The target is a predicted DNA-binding protein of the MmcQ/YjbR family, from the Terrabacteria group. Its site is a largely hydrophobic patch of strands, bordered by a helix, aromatic loop residues and several lysines.

Target sequence: MTEKRDWSEVRDAVREFALGLPGAVEEFPWGECVIKVNKKIFVFLGVGDGSHPPAVTVKLTDADAHAHALSMPGARPAGYGLGKSGWVWLPLDEEGAPPAALLCDWAEESYRVVAPKRLVTELDSAALPGEGEGG

Starting minibinder, 65 residues: MTNAEKFENLVNQAVEIVRREGEFSESDIRRLYKIALRQGLVDDLETFQFMLIARMRQVGKKLAQ

A model of the two together, with the target as the first chain:
């Protein structure tokens, strides 16, 4: 019997996408996956082995993106004061959980909030065929 | 004392606060963060908060009593 592991594929897609952003690195400082840029976390993935509810946690300071993320099933402001800073905890094992493409968009938005401007400029340049300038 | 032991002491303080008060306030977070920063355990508040989340979850699972 082949069971579809949608949350695992979604989590892996977000991880892979986030690691493709300029200067992004993966760390496991306490056994849980964090993805950093310039020593600051912009995606928290936790553990992916099924021992805890799978989730993606991202920093969204744009009001519309933040409200959209919070409207997702089971979504909550991140605990221990992180929610006040714009962090949203997004469970992946809920019916109606966000698709990978949307979560990747939010991971990039989180990156743009956290990363230094030089790396955001590099991201914009890499996204355009041809030259490093936008335009 | 190792950095791991220092961080565990902070986590134990956080656990005790929750046990006694039923909540972990913003001022509690900032107080513990100042200790962690002074001890060189973290560089910024958000990293401390994520590390605390992960460790509190692990400690809660192991401390059944």

All structures and binding effects described here are computed rather than measured.

The binder starts out engaging mainly through helix 3. Its F50 sits among target I41, F44, T57, L82 and W87. Around this center, binder D44, E46 and R57 form salt bridges with target K40, K59 and E32, respectively. This design is the first running best.

Once I29K and Q49R are introduced, the predicted interaction weakens, and the starting design stays. Binder I29, in helix 2, rests against target Y80, while Q49, in helix 3, hydrogen-bonds to the Y80 backbone and touches target L82. Arginine may be unable to reproduce that hydrogen bond, but the candidate cannot be placed reliably, so the cause is uncertain.

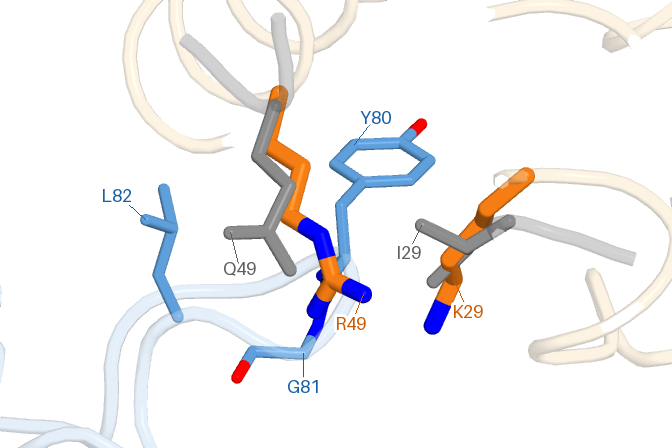
Binder mutations Q49R and I29K are shown near target Y80, G81 and L82, with old side chains gray, new ones orange and target residues blue. The close-ups each come from a single predicted structure, whose polar contacts are dashed; only those that persist from model to model count as bonds in the text.

If the binder takes on M51F and R55L, its engagement will likely be greatly enhanced, and this candidate becomes the running best. Both mutations lie in helix 3. Phenylalanine keeps methionine's contact with target W30, while L55 gives up arginine's glancing touch there. Binder Q49 now leans on target Y80, which F24 and I29 leave. Aromatic packing could help, as could an effect of leucine on the binder's own fold, but the contacts do not explain so large a gain.

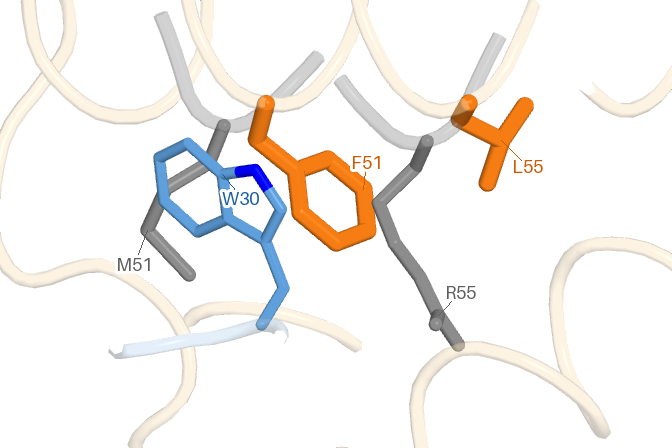
Binder mutations M51F and R55L are shown with target W30.

Combining Q49N with F50K likely disfavors complex formation strongly, so neither is kept. No dependable bound structure emerges. Lysine would bring a charge into the hydrophobic patch that binder F50 fills, and the shorter asparagine might not reach the backbone of target Y80. Either could contribute.

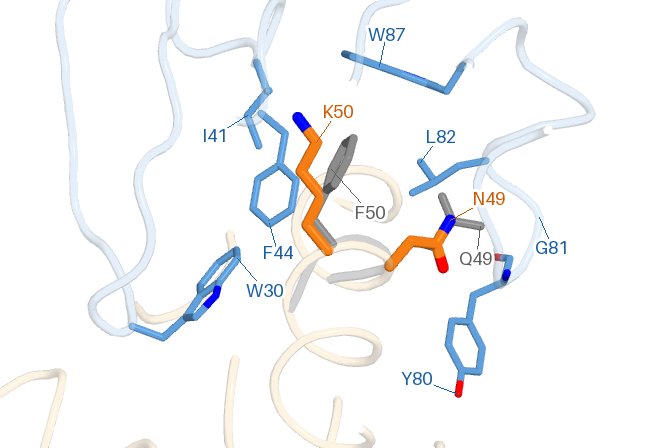
F50K and Q49N are overlaid on the earlier design's pose, near target F44, Y80, L82 and W87.

Once F51P and I53F are introduced, the modelled interaction weakens sharply, and the running best stands. Binder F51 and I53 normally lie against target W30 and Y80, respectively, but this candidate's placement is uncertain. Proline lacks the backbone hydrogen that a helix uses for bonding and may distort helix 3. The effect of the bulkier F53 cannot be separated from that.

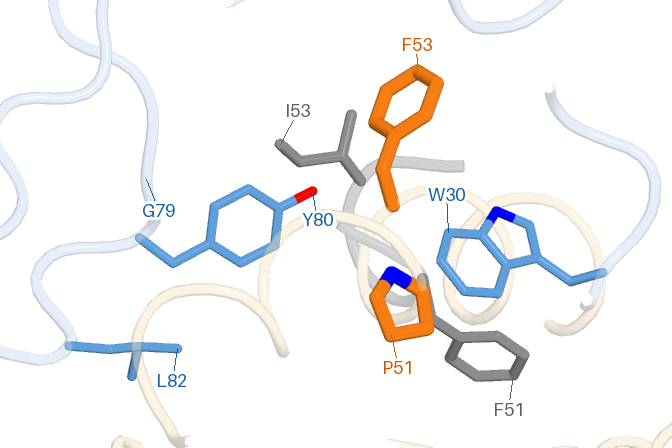
Binder mutations I53F and F51P are shown with target W30, G79, Y80 and L82.

If the binder takes on F51M, L52K and R57K, its engagement will likely be severely impaired, and the candidate is dropped. M51 still touches target W30, and K52 still touches target Y80, though with a charged side chain in place of a nonpolar one. K57 stays beside target H52 but loses arginine's hydrogen bond to it and the salt bridge to target E32. Keeping a charge evidently need not keep a bridge, which may explain part of the decline.

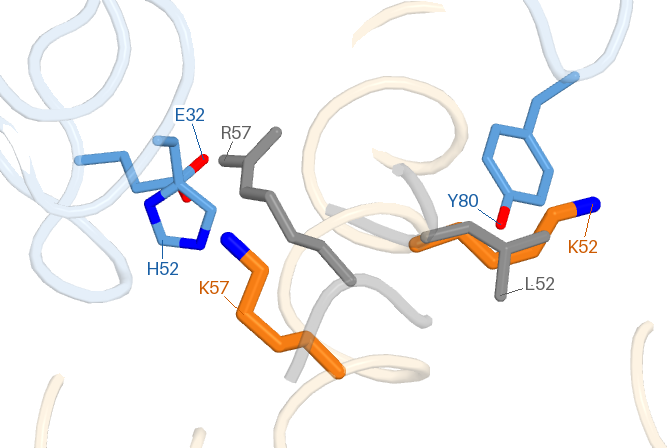
Binder mutations R57K and L52K are shown with target E32, H52 and Y80.

The pair F50Y and I53W likely disfavors complex formation by a wide margin and is discarded. Y50 retains target W30 and L82 but loses I41, F44, T57 and W87. W53 reaches beyond target Y80 to A78 and W89, while binder E46 and A54 lose packing against target L82 and E32. The larger side chains may together lift helix 3 away from the strands.

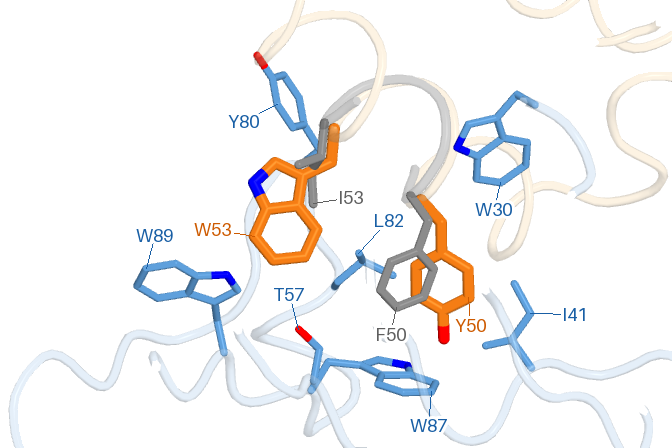
Binder mutations F50Y and I53W are shown with target W30, Y80, L82, W87 and W89.

Once E8D and F51M are introduced, the predicted interaction persists essentially unaltered, and the running best keeps E8 and F51. Position 8, in helix 1, has no lasting target contact with either side chain. Methionine at 51 meets target W30 as phenylalanine does, with small packing shifts elsewhere. A ring therefore seems dispensable here, hinting that R55L mattered in the earlier gain.

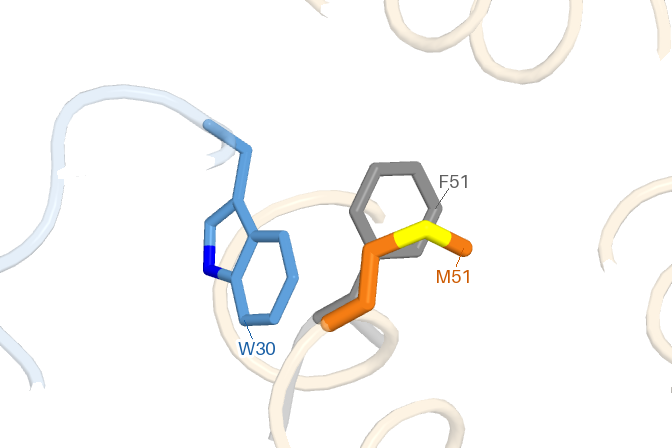
Binder mutation F51M is shown with target W30.

If the binder takes on I29K and T47E, its engagement will likely be enhanced, and both pass into the running best. In helix 3, T47 touches target W30 and I41, whereas E47 keeps W30 and trades I41 for a salt bridge with target K36. K29 reaches target Y80, which isoleucine no longer does, and binder I53 gains target F44. The new charge pair is a plausible cause, although K29 may share the credit.

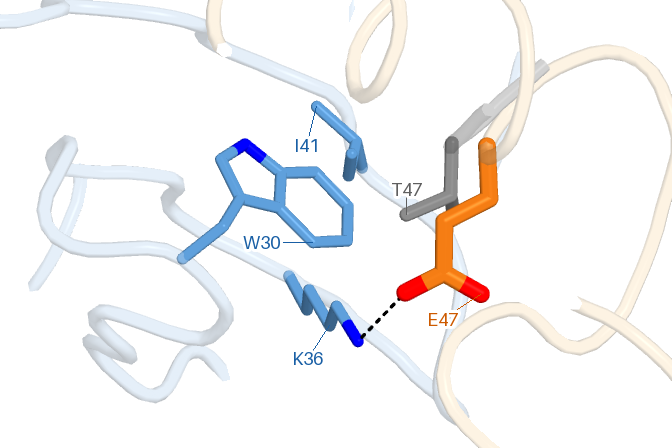
Binder mutation T47E is shown with target W30, K36 and I41.

Together, N3L, K6R and G60E likely leave complex formation about the same, and they are not carried forward. Positions 3 and 6 in helix 1 and position 60 in helix 3 make no persistent target contact before or after, which fits their tolerance of these changes.

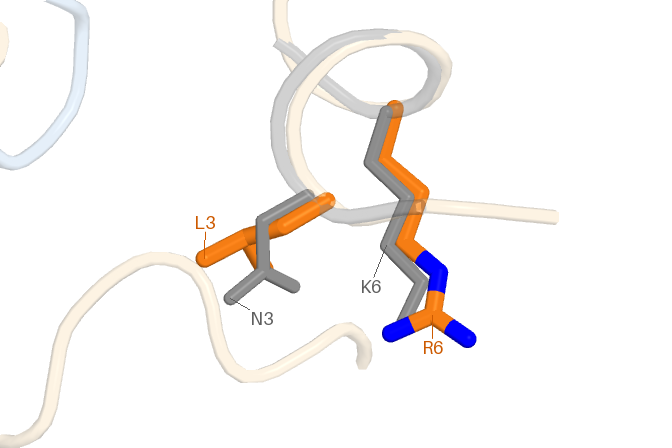
Binder mutations N3L and K6R are shown with no target residue near enough to draw.

Once E47T and F51M are introduced, the computed interaction weakens, so the running best is retained. Threonine recovers target I41 but forfeits the bridge to K36, and binder I53 leaves target F44. M51 remains on target W30. Because F51M makes little difference alongside E8D, this comparison points to glutamate at 47 as useful in its own right.

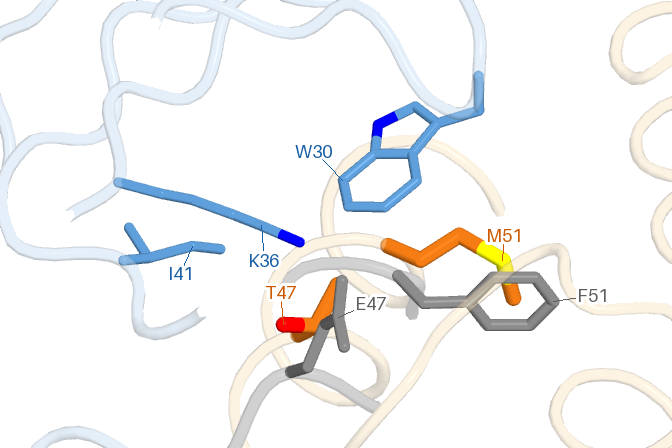
Binder mutations E47T and F51M are shown with target W30, K36 and I41.

If the binder takes on E46Y and K61S, its engagement will likely be impaired, and both are set aside. E46, in helix 3, pairs with target K59 and hydrogen-bonds to W87. Tyrosine instead lies against target K40 and I41, bonding to the I41 backbone, and binder Q49 loses its packing on target Y80. Position 61 only grazes target H52 either way, so the likelier reading is that tyrosine's contacts fail to repay the loss of glutamate's.

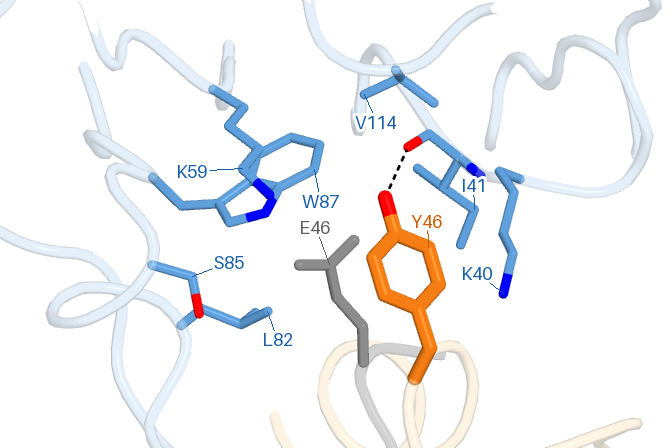
Binder mutation E46Y is shown with target K40, I41, K59 and W87.

F50N with I53F likely disfavors complex formation greatly, leaving the running best in place. The candidate has no trustworthy bound arrangement. Small, polar asparagine probably cannot cover the hydrophobic surface beneath binder F50, and a rigid ring at 53 may fit less well than isoleucine against target F44 and Y80.

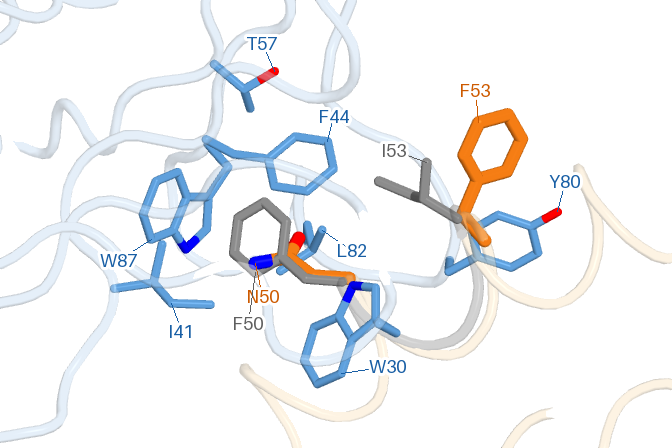
F50N and I53F are overlaid on the earlier design's pose, near target I41, F44, Y80 and W87.

Once F50Y and K61L are introduced, the predicted interaction weakens greatly, and neither is adopted. Y50 keeps most of phenylalanine's neighbors but loses target I41. Binder K29, I53 and A54 also slip from target Y80, F44 and E32, respectively, though some new packing appears. Since L61 gives up only a faint touch on target H52, suspicion falls on the tyrosine hydroxyl, which may be costly to bury and may displace the helix.

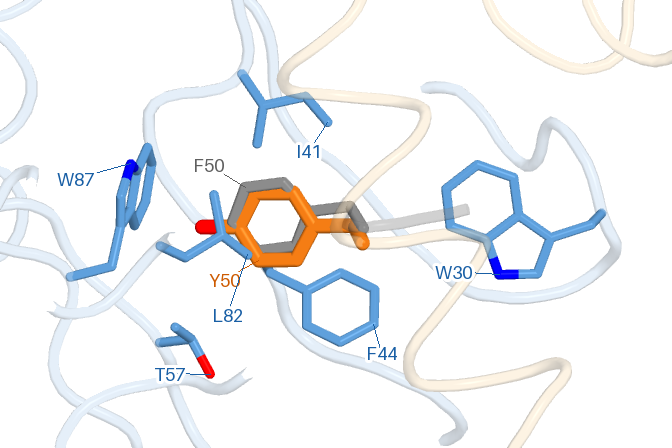
Binder mutation F50Y is shown with target W30, I41, F44, T57, L82 and W87.

If the binder takes on F7I, E47Y and Q49K, its engagement will likely be much impaired, so the running best holds. Position 7, in helix 1, stays against target W30. Y47 spreads over target P29, W30, K36 and I41 but cannot form a salt bridge, and K49 loses glutamine's hydrogen bond to the target Y80 backbone. Broader packing apparently does not compensate for these polar losses, though the mutations' shares are unknown.

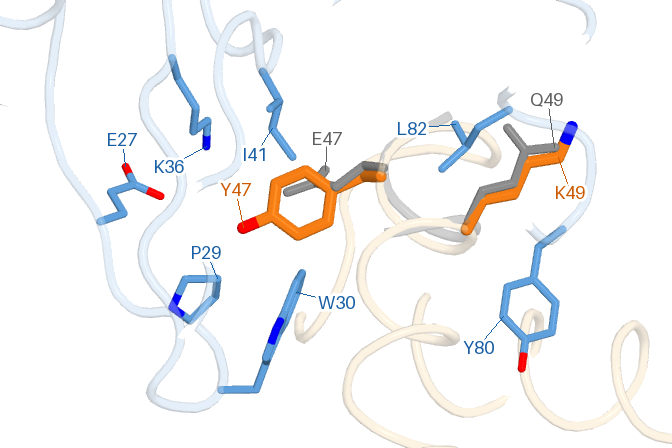
Binder mutations E47Y and Q49K are shown with target P29, W30, K36, I41, Y80 and L82.

K29W together with Q49Y likely disfavors complex formation, and the candidate is passed over. W29 only brushes target Y80, where lysine packs, and binder M56 loses that residue. Y49 keeps glutamine's neighbors, target Y80, G81 and L82, but not its backbone hydrogen bond. The added rings seem to loosen the fit around this loop.

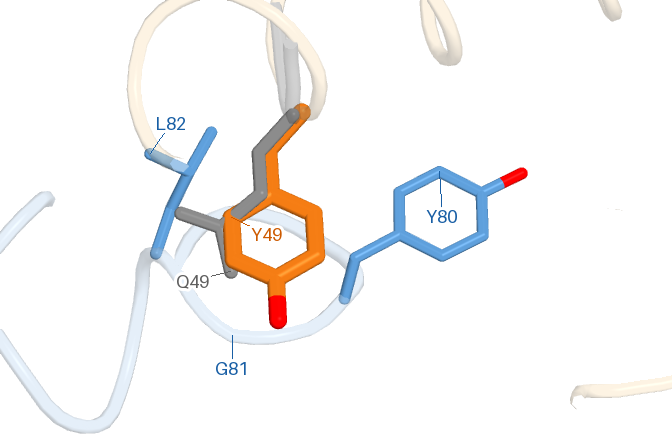
Binder mutation Q49Y is shown with target Y80, G81 and L82.

Once L41M, F50Y and R57V are introduced, the modelled interaction weakens severely, and none is kept. With no reliable placement, only the old contacts offer clues. Binder L41, in a loop, scarcely meets target W30. More probable costs are the hydroxyl at 50 and valine's inability to replace the R57 bridge to target E32.

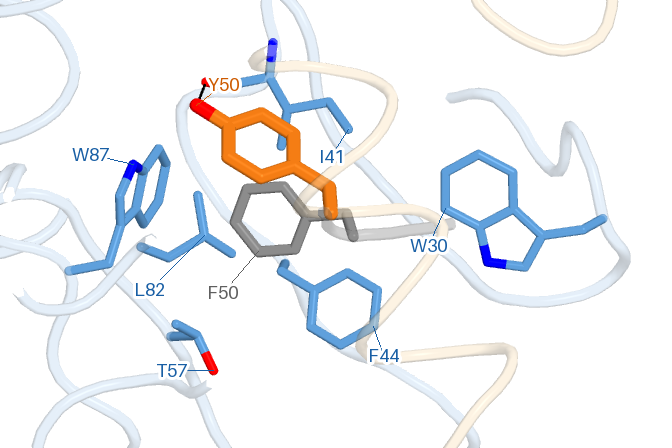
Binder mutation F50Y is shown among target W30, I41, F44, T57, L82 and W87.

If the binder takes on F7M and F50D, its engagement will likely be heavily impaired, and the running best is unchanged. The bound geometry is unresolved, so whether M7 keeps phenylalanine's contact with target W30 is unknown. Aspartate at 50 would both vacate much of the hydrophobic patch and bring a charge to it, probably the larger penalty.

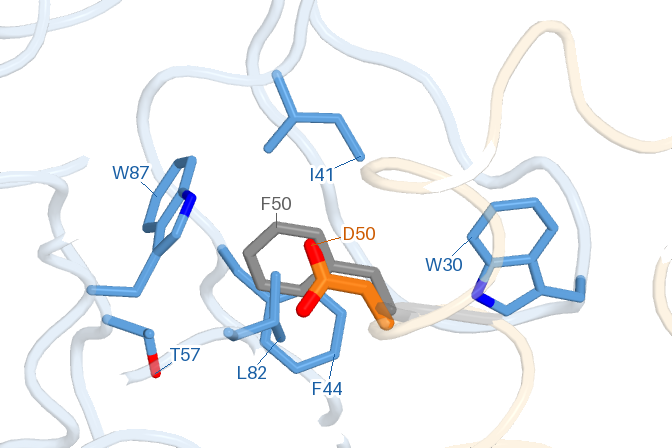
F50D is overlaid on the earlier design's pose, near target I41, F44, L82 and W87.

The combination of M1Q, S27E and L32Y likely favors complex formation, and it becomes the running best. Position 1 is at the binder's amino terminus, and 27 and 32 are in helix 2. None holds a steady target contact before or after, so the contacts do not explain the gain. An indirect effect on the binder's fold or charge is possible.

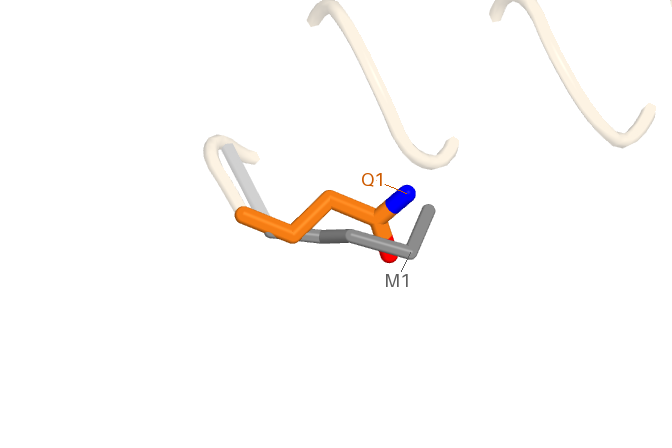
Binder mutation M1Q is shown with no target residue near enough to draw.

This candidate is the best overall, carrying M1Q, S27E, I29K, L32Y, T47E, M51F and R55L. It is predicted to bind far better than the starting design, and its interface is modelled with confidence.

Final sequence: QTNAEKFENLVNQAVEIVRREGEFSEEDKRRYYKIALRQGLVDDLEEFQFFLIALMRQVGKKLAQ

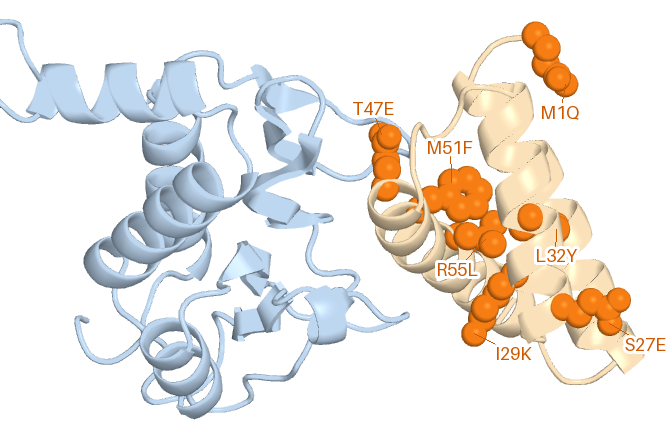
The whole final complex is shown with the target pale blue, the binder pale orange and side chains that differ from the start as orange spheres.

For this target, the predictions favor a helix anchored by phenylalanine at binder position 50, against target W30, I41, F44, T57, L82 and W87. Nonpolar side chains flank it: phenylalanine or methionine at 51 meets target W30, while binder L52, I53 and M56 cover target Y80. At the edges, the favored design matches charges, with binder D44, E46 and E47 facing target K40, K59 and K36, and binder R57 facing target E32. Glutamine at 49 supplies a hydrogen bond to the target Y80 backbone.

The predictions argue against polar or charged residues at 50, even tyrosine, and against proline in helix 3, bulky rings at 53, and trading salt bridges or the Q49 hydrogen bond for extra packing. Because the mutations come in groups, these preferences are inferences, best supported at position 50. Positions without steady target contacts also deserve attention, since changes there can improve predicted binding.